# Designing a nanobody against a mycobacterial monooxygenase family protein

The target is an antibiotic biosynthesis monooxygenase family protein from Mycobacterium kansasii, and the binder is a 122-residue nanobody. All structures and binding outcomes here are computed predictions, not laboratory measurements.

Target sequence: MATLHIEHQISDIDTWLQAFSTFAPARKQAGVSETHVWQPDDDPHYVVIHLRFPTASAVSDFRTFLREHVWSTPEASPALVGTPTALVLNEVGHDSTT

Starting nanobody: QVQLQESGGGSVQAGGSLTLSCAASGYIDKNAAMGWFRQAPGKENEGVAAIVSFFNYKTYADSVKGRFTISRDNAKDTVYLRMNSLKPEDTAIYYCASGRSIVLSPRYYDYWGQGTQVTVSS

Predicted complex (target, then binder):
């Protein structure tokens, strides 16, 4: 299991959410099992995304798809501002709290 | 240098089926999008379908969803467009193209075939 962490500035959250929903089929094709989207509580023009994948290769392929076909295409990413940070995360520890 | 060669065009009655093929020669970036576009007389060039092969992700124009299927044979560098339930409005010259976006816009496609005619009679 691997997680893709994405964060970047946005021009408008409603426009971003609409564009994000357009690629739900691509996330399903990649095998994404969990999708979490947040904003910092003091910055409405920023998003943080976590996507959970079954394998590191699935993360790598999806990140390539985003970089080459989505983020580089203004019509596919109308709310994107600046250059996204995209990190492949592996868990190195956890603490279960009940 | 990429070269694209379409085949499989022809005439068919409404409700019929055709399969177009696009053979690629030369180097194709594994990350490239492959697409089909069409142009009817007096109309703008419009996107029909595109595929990103390494990810097997496909997109279609609304006018062809459920009727057309794009696919790629990874071993032969060949892209297919299977067209079912053809209508007279599908009549056009169909072009294969290679580009850098899944978006169905000609501006993102750098290499183009010569086109193959599809004619659908009522």
């Amino acid at each position: 299991m691997a997680t893709l962490h994405i964060e970047h500035q946005i021009s408008d959250i409603d426009t971003w959410l609409q564009a994000f929903s357009t690629f739900a089929p691509a996330r399903k094709q990649a095998g994404v099992s969990e999708t979490h989207v947040w904003q910092p509580d003091d910055d409405p023009h920023y998003v943080v995304i976590h996507l959970r994948f079954p394998t590191a290769s699935a993360v790598s392929d999806f990140r390539t798809f985003l970089r080459e076909h989505v983020w580089s295409t203004p019509e596919a990413s109308p709310a994107l501002v600046g250059t996204p940070t995209a990190l492949v995360l592996n868990e190195v520890g956890h603490d279960s709290t009940t | 240098q990429v070269q694209l060669q379409e085949s499989g065009g022809g005439s068919v009655q409404a409700g019929g089926s055709l399969t177009l093929s696009c053979a690629a020669s030369g180097y194709i970036d594994k990350n490239a999008a492959m697409g089909w576009f069409r142009q009817a007389p007096g109309k703008e060039n419009e996107g029909v379908a595109a595929i990103v092969s390494f990810f097997n992700y496909k997109t279609y124009a609304d006018s062809v969803k459920g009727r057309f299927t794009i696919s790629r044979d990874n071993a032969k560098d060949t892209v297919y467009l299977r067209m079912n339930s053809l209508k007279p409005e599908d009549t056009a010259i169909y072009y294969c193209a290679s580009g850098r976006s899944i978006v169905l816009s000609p501006r993102y496609y750098d290499y183009w075939g010569q086109g193959t005619q599809v004619t659908v009679s009522s």

The site is mostly helical, with target residues from Phe23 to Ala30 and from Asp61 to Ala76, including Ser72 and Thr73 in a loop. Initially, the nanobody's CDR2 gathers around the target's Phe65, CDR1 meets Glu68 and His69, and CDR3 reaches out to Thr73 and Glu75. Numbering is sequential along each chain and follows no antibody scheme.

Each round makes substitutions in the baseline, the best design so far. Substituted residues always belong to the nanobody, and the partners they touch belong to the target.

1. Asn56 to Asp and Tyr108 to Gly. Asn56 grazes the target's Gln29, while Tyr108 rests on Thr73 and Glu75 and hydrogen bonds to the latter. With these substitutions, the binder may well bind less avidly, by prediction. No reliable pose emerges, but glycine gives up the whole tyrosine side chain, a plausible cost.

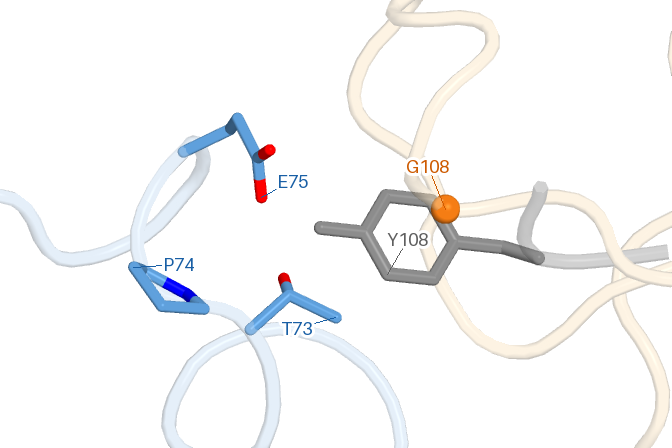
Tyr108 to Gly near Thr73, Pro74 and Glu75, with the old side chain gray, the new residue orange and target residues blue. In every panel, a dashed line is a polar contact in that particular model; a bond that most other predictions lack is treated as absent in the text.

2. Tyr57 to Arg and Arg107 to Leu. Tyr57 lies against the target's Pro25, Ala26 and Phe65, and Arg107 forms a salt bridge with Glu75. This sequence is predicted to bind more loosely. Its placement is uncertain, though putting a charge on a nonpolar patch and removing a salt bridge could each hurt.

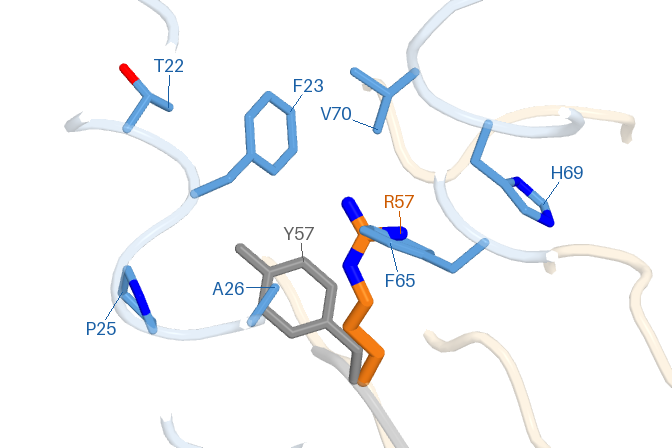
Tyr57 to Arg, overlaid on the earlier pose, near target Pro25, Ala26 and Phe65.

3. Asn31 to Asp, Phe54 to Ser and Tyr108 to Leu. Asn31 hydrogen bonds to the target's Glu68 and His69, Phe54 covers Asp61, Thr64 and Phe65, and Tyr108 meets Thr73 and Glu75. Swap these in and the nanobody ends up a weaker predicted binder. The new contacts are unresolved. Aspartate may repel Glu68, and two aromatic rings are gone.

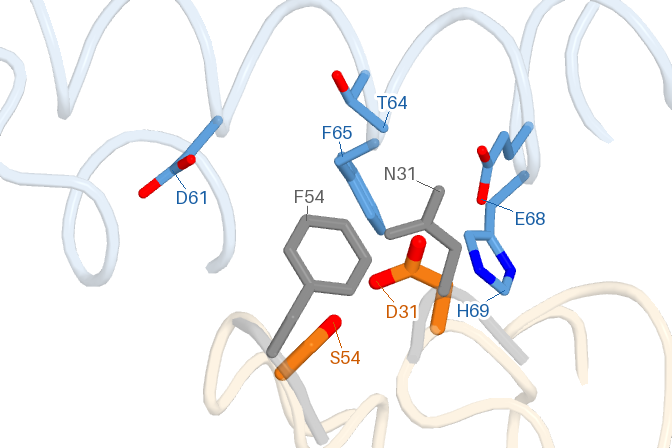
Asn31 to Asp and Phe54 to Ser near target Asp61, Phe65 and Glu68.

4. Arg100 to Tyr and Val103 to Leu. In CDR3, Arg100 makes a backbone hydrogen bond to the target's His69, and Val103 touches Thr73. With this pair, the binder is expected to bind less avidly. It has no dependable pose, so crowding by the bulkier side chains is only a guess.

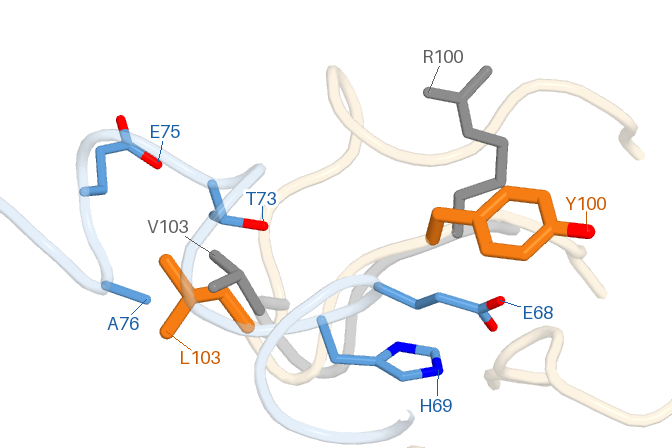
Val103 to Leu and Arg100 to Tyr near target His69 and Thr73.

5. Val52 to Ile and Ser101 to Thr. Val52 sits against the target's Phe65 and His69, and Ser101 hydrogen bonds to Thr73. The sequence containing both binds more loosely in the prediction. Its contacts cannot be trusted, but since each substitution adds just one carbon, space may be tight at one of these positions.

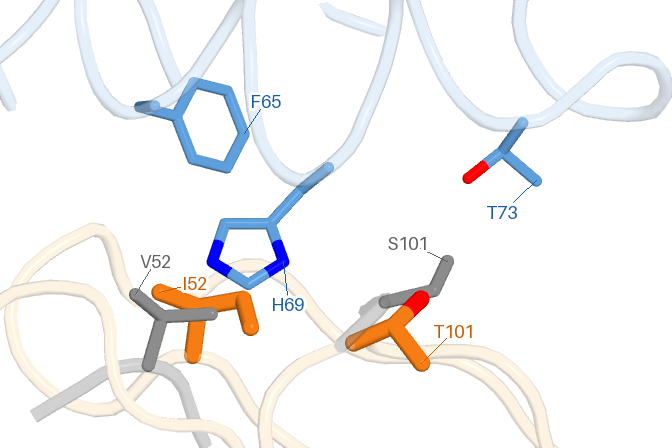
Val52 to Ile and Ser101 to Thr near target Phe65, His69 and Thr73.

6. Phe54 to Ile and Arg100 to Glu. Phe54 leans on the target's Asp61, Thr64 and Phe65, and Arg100 has its backbone bond to His69. The nanobody ends up with weaker computed binding and no clear position. Losing the ring may matter, as may reversing a charge near the acidic Glu68.

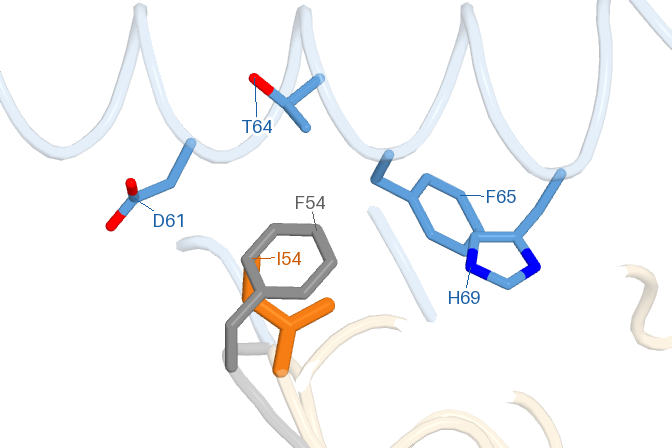
Phe54 to Ile near target Asp61, Thr64 and Phe65.

7. Asn56 to His and Tyr57 to Val. In CDR2, Asn56 brushes the target's Gln29, and Tyr57 spans Pro25, Ala26 and Phe65. With these changes, the modelled binder holds on less avidly. The pose is unsettled, but valine is probably too short to cover the same patch.

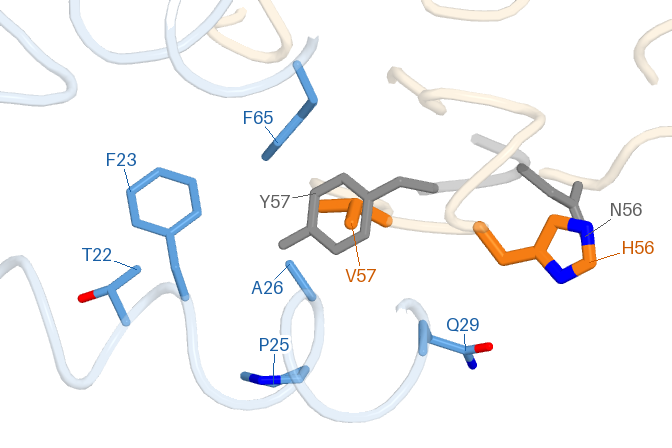
Tyr57 to Val and Asn56 to His near target Pro25, Ala26, Gln29 and Phe65.

8. Phe55 to Tyr, Arg100 to Lys and Tyr108 to Lys. Phe55 nestles among the target's Ala26, Ala30, Phe62 and Phe65, Arg100 bonds to His69, and Tyr108 contacts Thr73 and Glu75. The sequence containing all three is predicted to bind far more tightly and becomes the baseline. Tyr55 keeps the same partners, Lys100 only skims Glu68 and His69, and Lys108 has no lasting contact. The pose shifts: the nanobody's Lys30 gains a salt bridge with Asp61, Asn31 leaves Glu68 to hydrogen bond with Asp61's backbone, and Phe54 comes off Asp61. This reseating may explain the gain, which cannot be assigned to any one substitution.

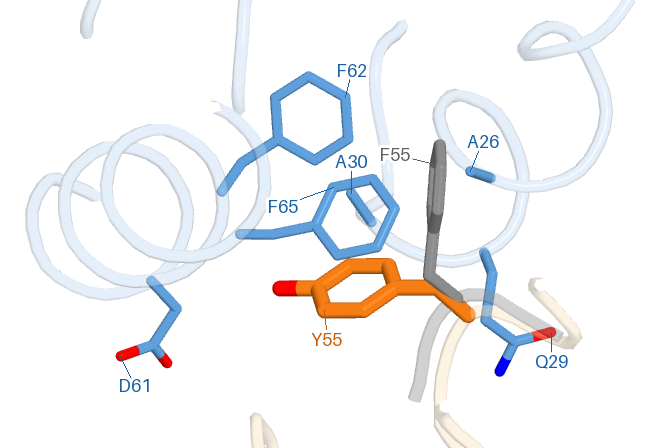
Phe55 to Tyr, with the old binder overlaid on the new pose, near target Ala26, Ala30, Phe62 and Phe65.

9. Lys30 to Leu and Tyr57 to Phe. Lys30 has its salt bridge with the target's Asp61, and Tyr57 now touches Phe23, Phe65 and His69. Swap these in and the nanobody ends up a stronger predicted binder, so both carry forward into the baseline. Leu30 still rests on Asp61, Phe57 adds Val70, Thr73 and Ala76 to its partners, and Tyr55 leaves the target's Ala30. Without its hydroxyl, ring 57 may settle better into largely nonpolar surroundings, although Leu30 could also contribute.

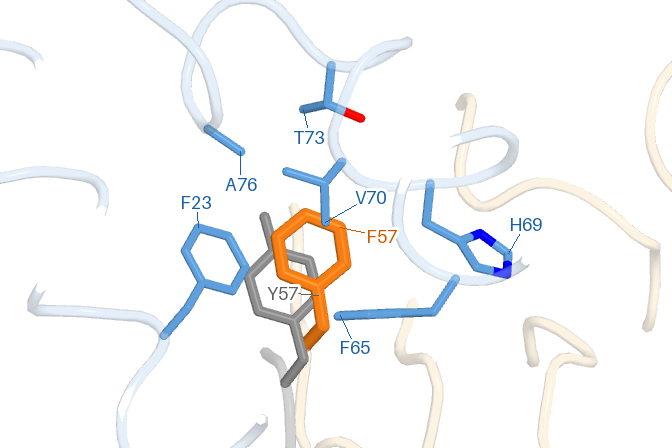
Tyr57 to Phe near target Phe23, Phe65, His69, Val70, Thr73 and Ala76.

10. Ala33 to Leu and Ser101 to Asn. Both original residues lightly touch the target's His69, and Ser101 also grazes Glu68 and Ser72. With this pair, the binder is expected to bind far less avidly. No trustworthy pose results. These small residues may occupy gaps that cannot take larger ones.

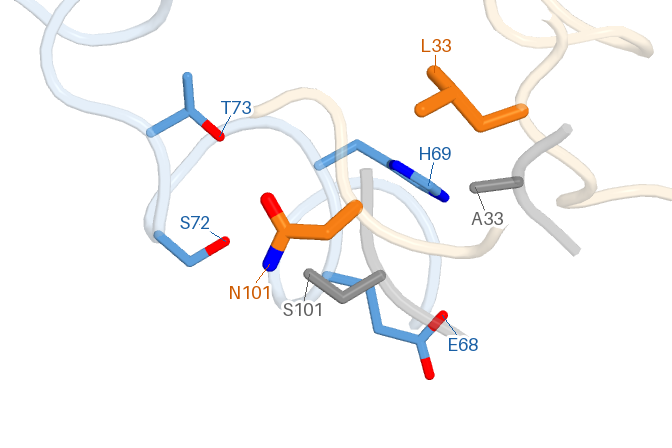
Ser101 to Asn and Ala33 to Leu near target Glu68, His69 and Ser72.

11. Asn31 to Glu, Ala33 to Met and Ser101 to Tyr. Asn31 hydrogen bonds to the target's Asp61 and His69 and lies against Thr64 and Phe65, while Ala33 and Ser101 border His69. This sequence is predicted to bind much more loosely. Its contacts are unknown, but an acid beside Asp61 and extra bulk around His69 are both suspects.

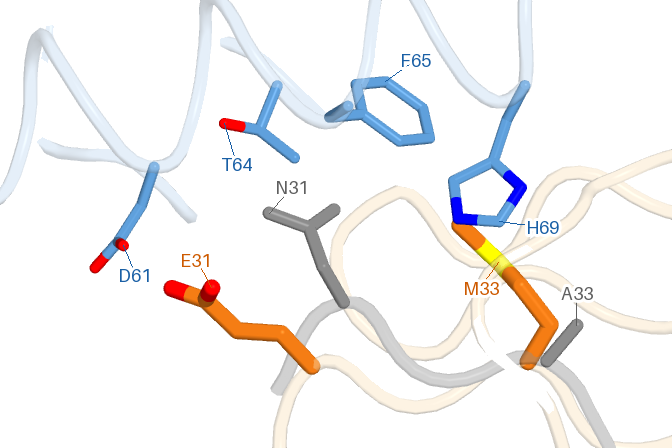
Asn31 to Glu and Ala33 to Met, overlaid on the earlier pose, near target Asp61, Thr64 and His69.

12. Val52 to Lys, Phe54 to Gln and Phe57 to Ile. Val52 contacts the target's Phe65 and His69, Phe54 now meets Gln29, and Phe57 fills the pocket around Phe23 and Val70. The nanobody ends up a far weaker binder by prediction, with no reliable placement. Removing two rings and adding a charge probably spoils CDR2's hydrophobic face.

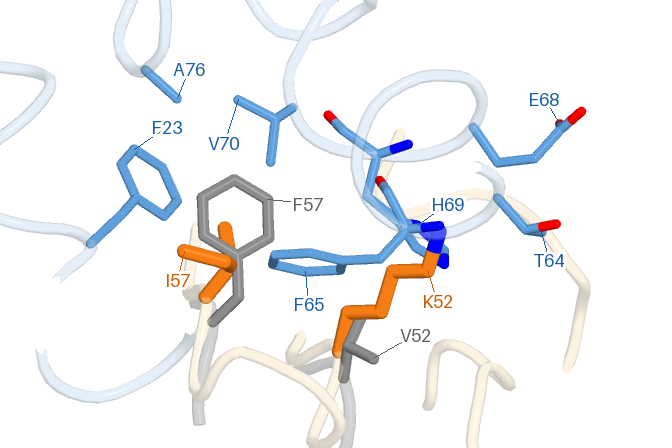
Phe57 to Ile and Val52 to Lys, overlaid on the earlier pose, near target Phe23, Phe65 and His69.

13. Leu30 to Phe and Ile102 to Thr. Leu30 touches the target's Asp61, and Ile102 presses on His69 and makes a backbone hydrogen bond to it. With these substitutions, the modelled binder binds much less avidly. Phe30 finds no stable partner, Thr102 merely brushes His69 and Thr73, and Asn31 switches from Asp61 back to Glu68. The grip seems to slip at both Asp61 and His69.

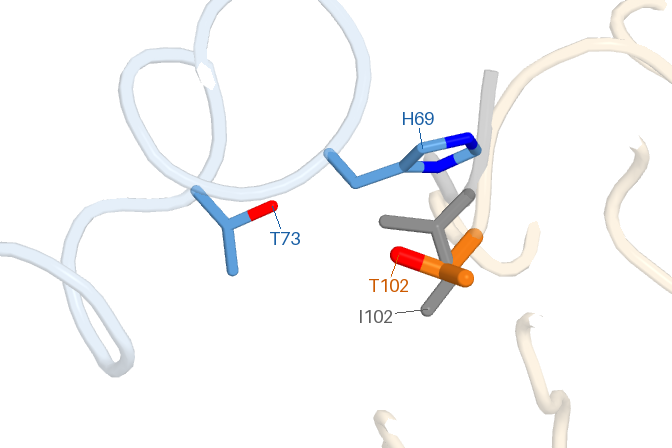
Ile102 to Thr near target His69 and Thr73.

14. Phe54 to Ile, Ile102 to Met and Ser105 to Asp. Phe54 meets the target's Gln29, Ile102 holds His69, and Ser105 has no regular partner. The sequence containing these is computed to bind far more loosely. Met102 keeps the His69 interactions and Val103 gains Thr73, but Ile54 moves onto Asp61. Leu30 and Asn31 lose their hold there, and Asn31 also leaves Phe65, so displacement of CDR1 may be the cost.

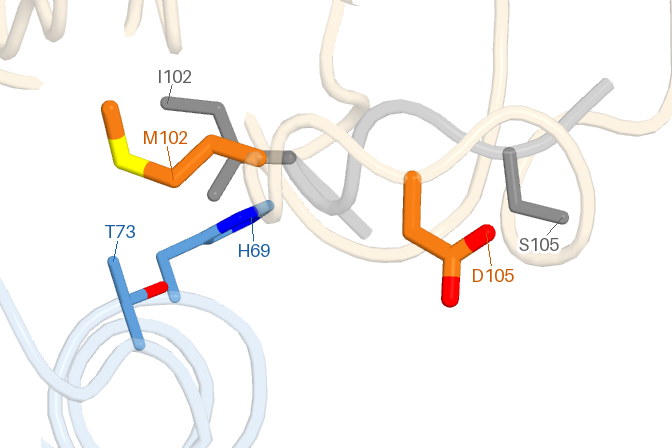
Ile102 to Met and Ser105 to Asp, with target His69 and Thr73.

15. Phe54 to Leu, Thr59 to Pro and Ser101 to Ile. Phe54 rests on the target's Gln29, Thr59 makes no consistent contact, and Ser101 skims Glu68, His69 and Ser72. Swap these in and predicted binding ends up much weaker. The pose is unclear. Proline could distort the backbone at the end of CDR2, or isoleucine could crowd His69.

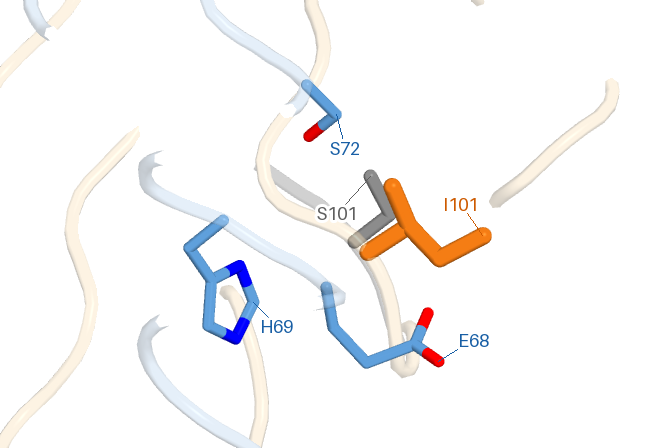
Ser101 to Ile, overlaid on the earlier pose, near target Glu68, His69 and Ser72.

16. Phe54 to Ile and Phe57 to Tyr. Phe54 touches the target's Gln29, and Phe57 contacts Phe23, Phe65, His69, Val70, Thr73 and Ala76. With this pair, the binder is expected to bind far less avidly. Tyr57 loses Val70, Thr73 and Ala76, mirroring round 9, and Ile54 takes Asp61 from Leu30, as in round 14. Both recurring patterns are plausible causes, though neither is isolated.

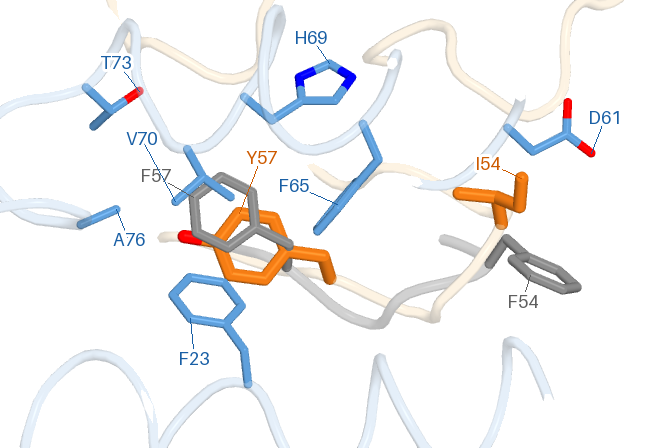
Phe57 to Tyr and Phe54 to Ile near target Phe23, Asp61, Phe65 and Val70.

17. Leu30 to Met, Phe57 to Trp and Ile102 to Met. Leu30 sits on the target's Asp61, Phe57 in the pocket by Val70, and Ile102 on His69. This sequence binds much more loosely in the prediction. Met30 keeps Asp61, and Met102 touches His69 without the backbone bond. Trp57 meets Thr22, Phe23 and Phe65 but misses the rest of the pocket, perhaps because it is too large. A new hydrogen bond from Tyr55 to Asp61's backbone does not compensate.

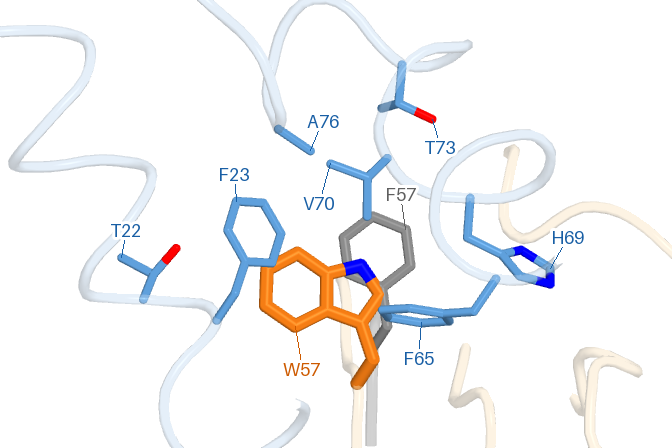
Phe57 to Trp near target Thr22, Phe23, Phe65 and Val70.

18. Asn31 to Trp, Phe54 to Asp and Lys100 to Glu. Asn31 bridges the target's Asp61 and His69, Phe54 meets Gln29, and Lys100 grazes Glu68 and His69. The nanobody ends up a far weaker predicted binder, without a dependable pose. Tryptophan may not fit against the helix, and the new acids may be repelled by Asp61 and Glu68.

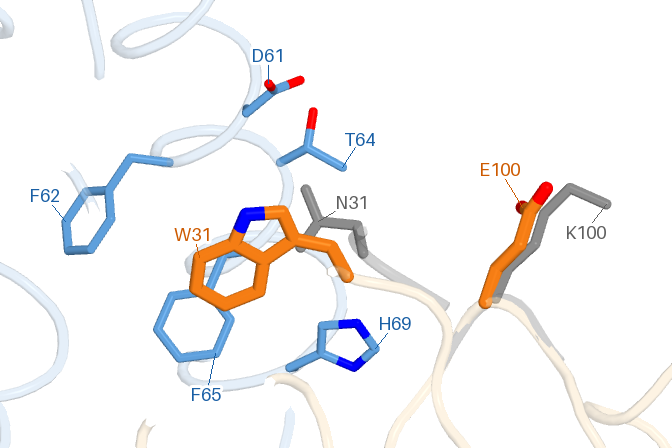
Asn31 to Trp and Lys100 to Glu, overlaid on the earlier pose, near target Asp61, Phe65 and His69.

19. Phe54 to Val, Tyr55 to Leu and Val103 to Pro. Phe54 contacts the target's Gln29, Tyr55 lies among Ala26, Phe62 and Phe65, and Val103 just reaches Ser72. With these changes, the binder is predicted to bind much less avidly. The contacts are unresolved, but lost aromatic packing in CDR2 or a constrained CDR3 backbone could be responsible.

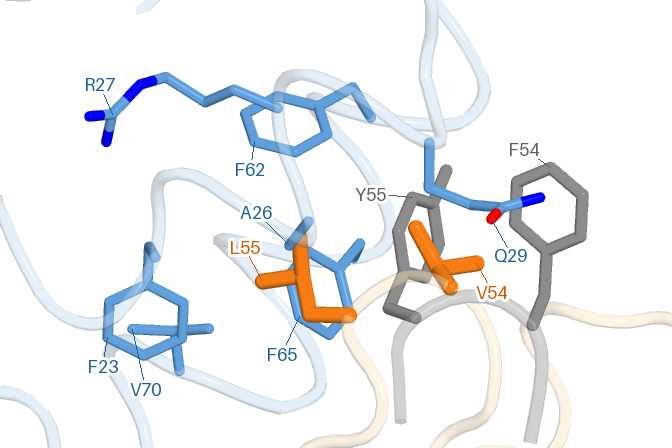
Tyr55 to Leu and Phe54 to Val, overlaid on the earlier pose, near target Ala26, Gln29, Phe62 and Phe65.

The best design comes from round 9 and carries Lys30 to Leu, Phe55 to Tyr, Tyr57 to Phe, Arg100 to Lys and Tyr108 to Lys. It is predicted to bind far better than the start, with moderate confidence in the interface.

Final nanobody: QVQLQESGGGSVQAGGSLTLSCAASGYIDLNAAMGWFRQAPGKENEGVAAIVSFYNFKTYADSVKGRFTISRDNAKDTVYLRMNSLKPEDTAIYYCASGKSIVLSPRKYDYWGQGTQVTVSS

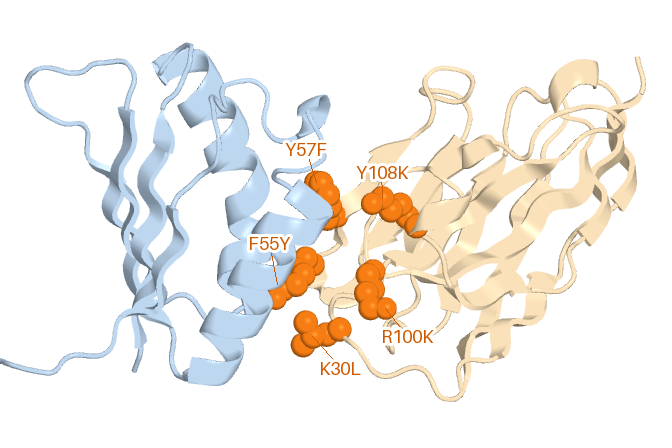
The final complex, with the target pale blue, the binder pale orange and side chains that differ from the start as orange spheres.

The predictions favor a hydrophobic, aromatic CDR2 around the target's Phe65. That means phenylalanine at 57 reaching Phe23, Val70 and Ala76, tyrosine at 55 against Ala26 and Phe62, a compact valine at 52 beside His69, and phenylalanine at 54 on Gln29. In the other loops, they favor leucine at 30 on Asp61, a small, neutral asparagine at 31 bonding to Asp61's backbone, and isoleucine at 102 against His69. Both 31 and 102 also make backbone hydrogen bonds to that histidine.

Because substitutions always come in groups, what to avoid is an inference. The predictions disfavor designs that enlarge binder positions 33, 52 or 101, remove the rings at 54, 55 or 57, or put acids at 31 or 100 near the target's Asp61 and Glu68. They also lean against threonine or methionine at 102, and against tyrosine or tryptophan at 57, where a plain phenyl ring appears to fit best.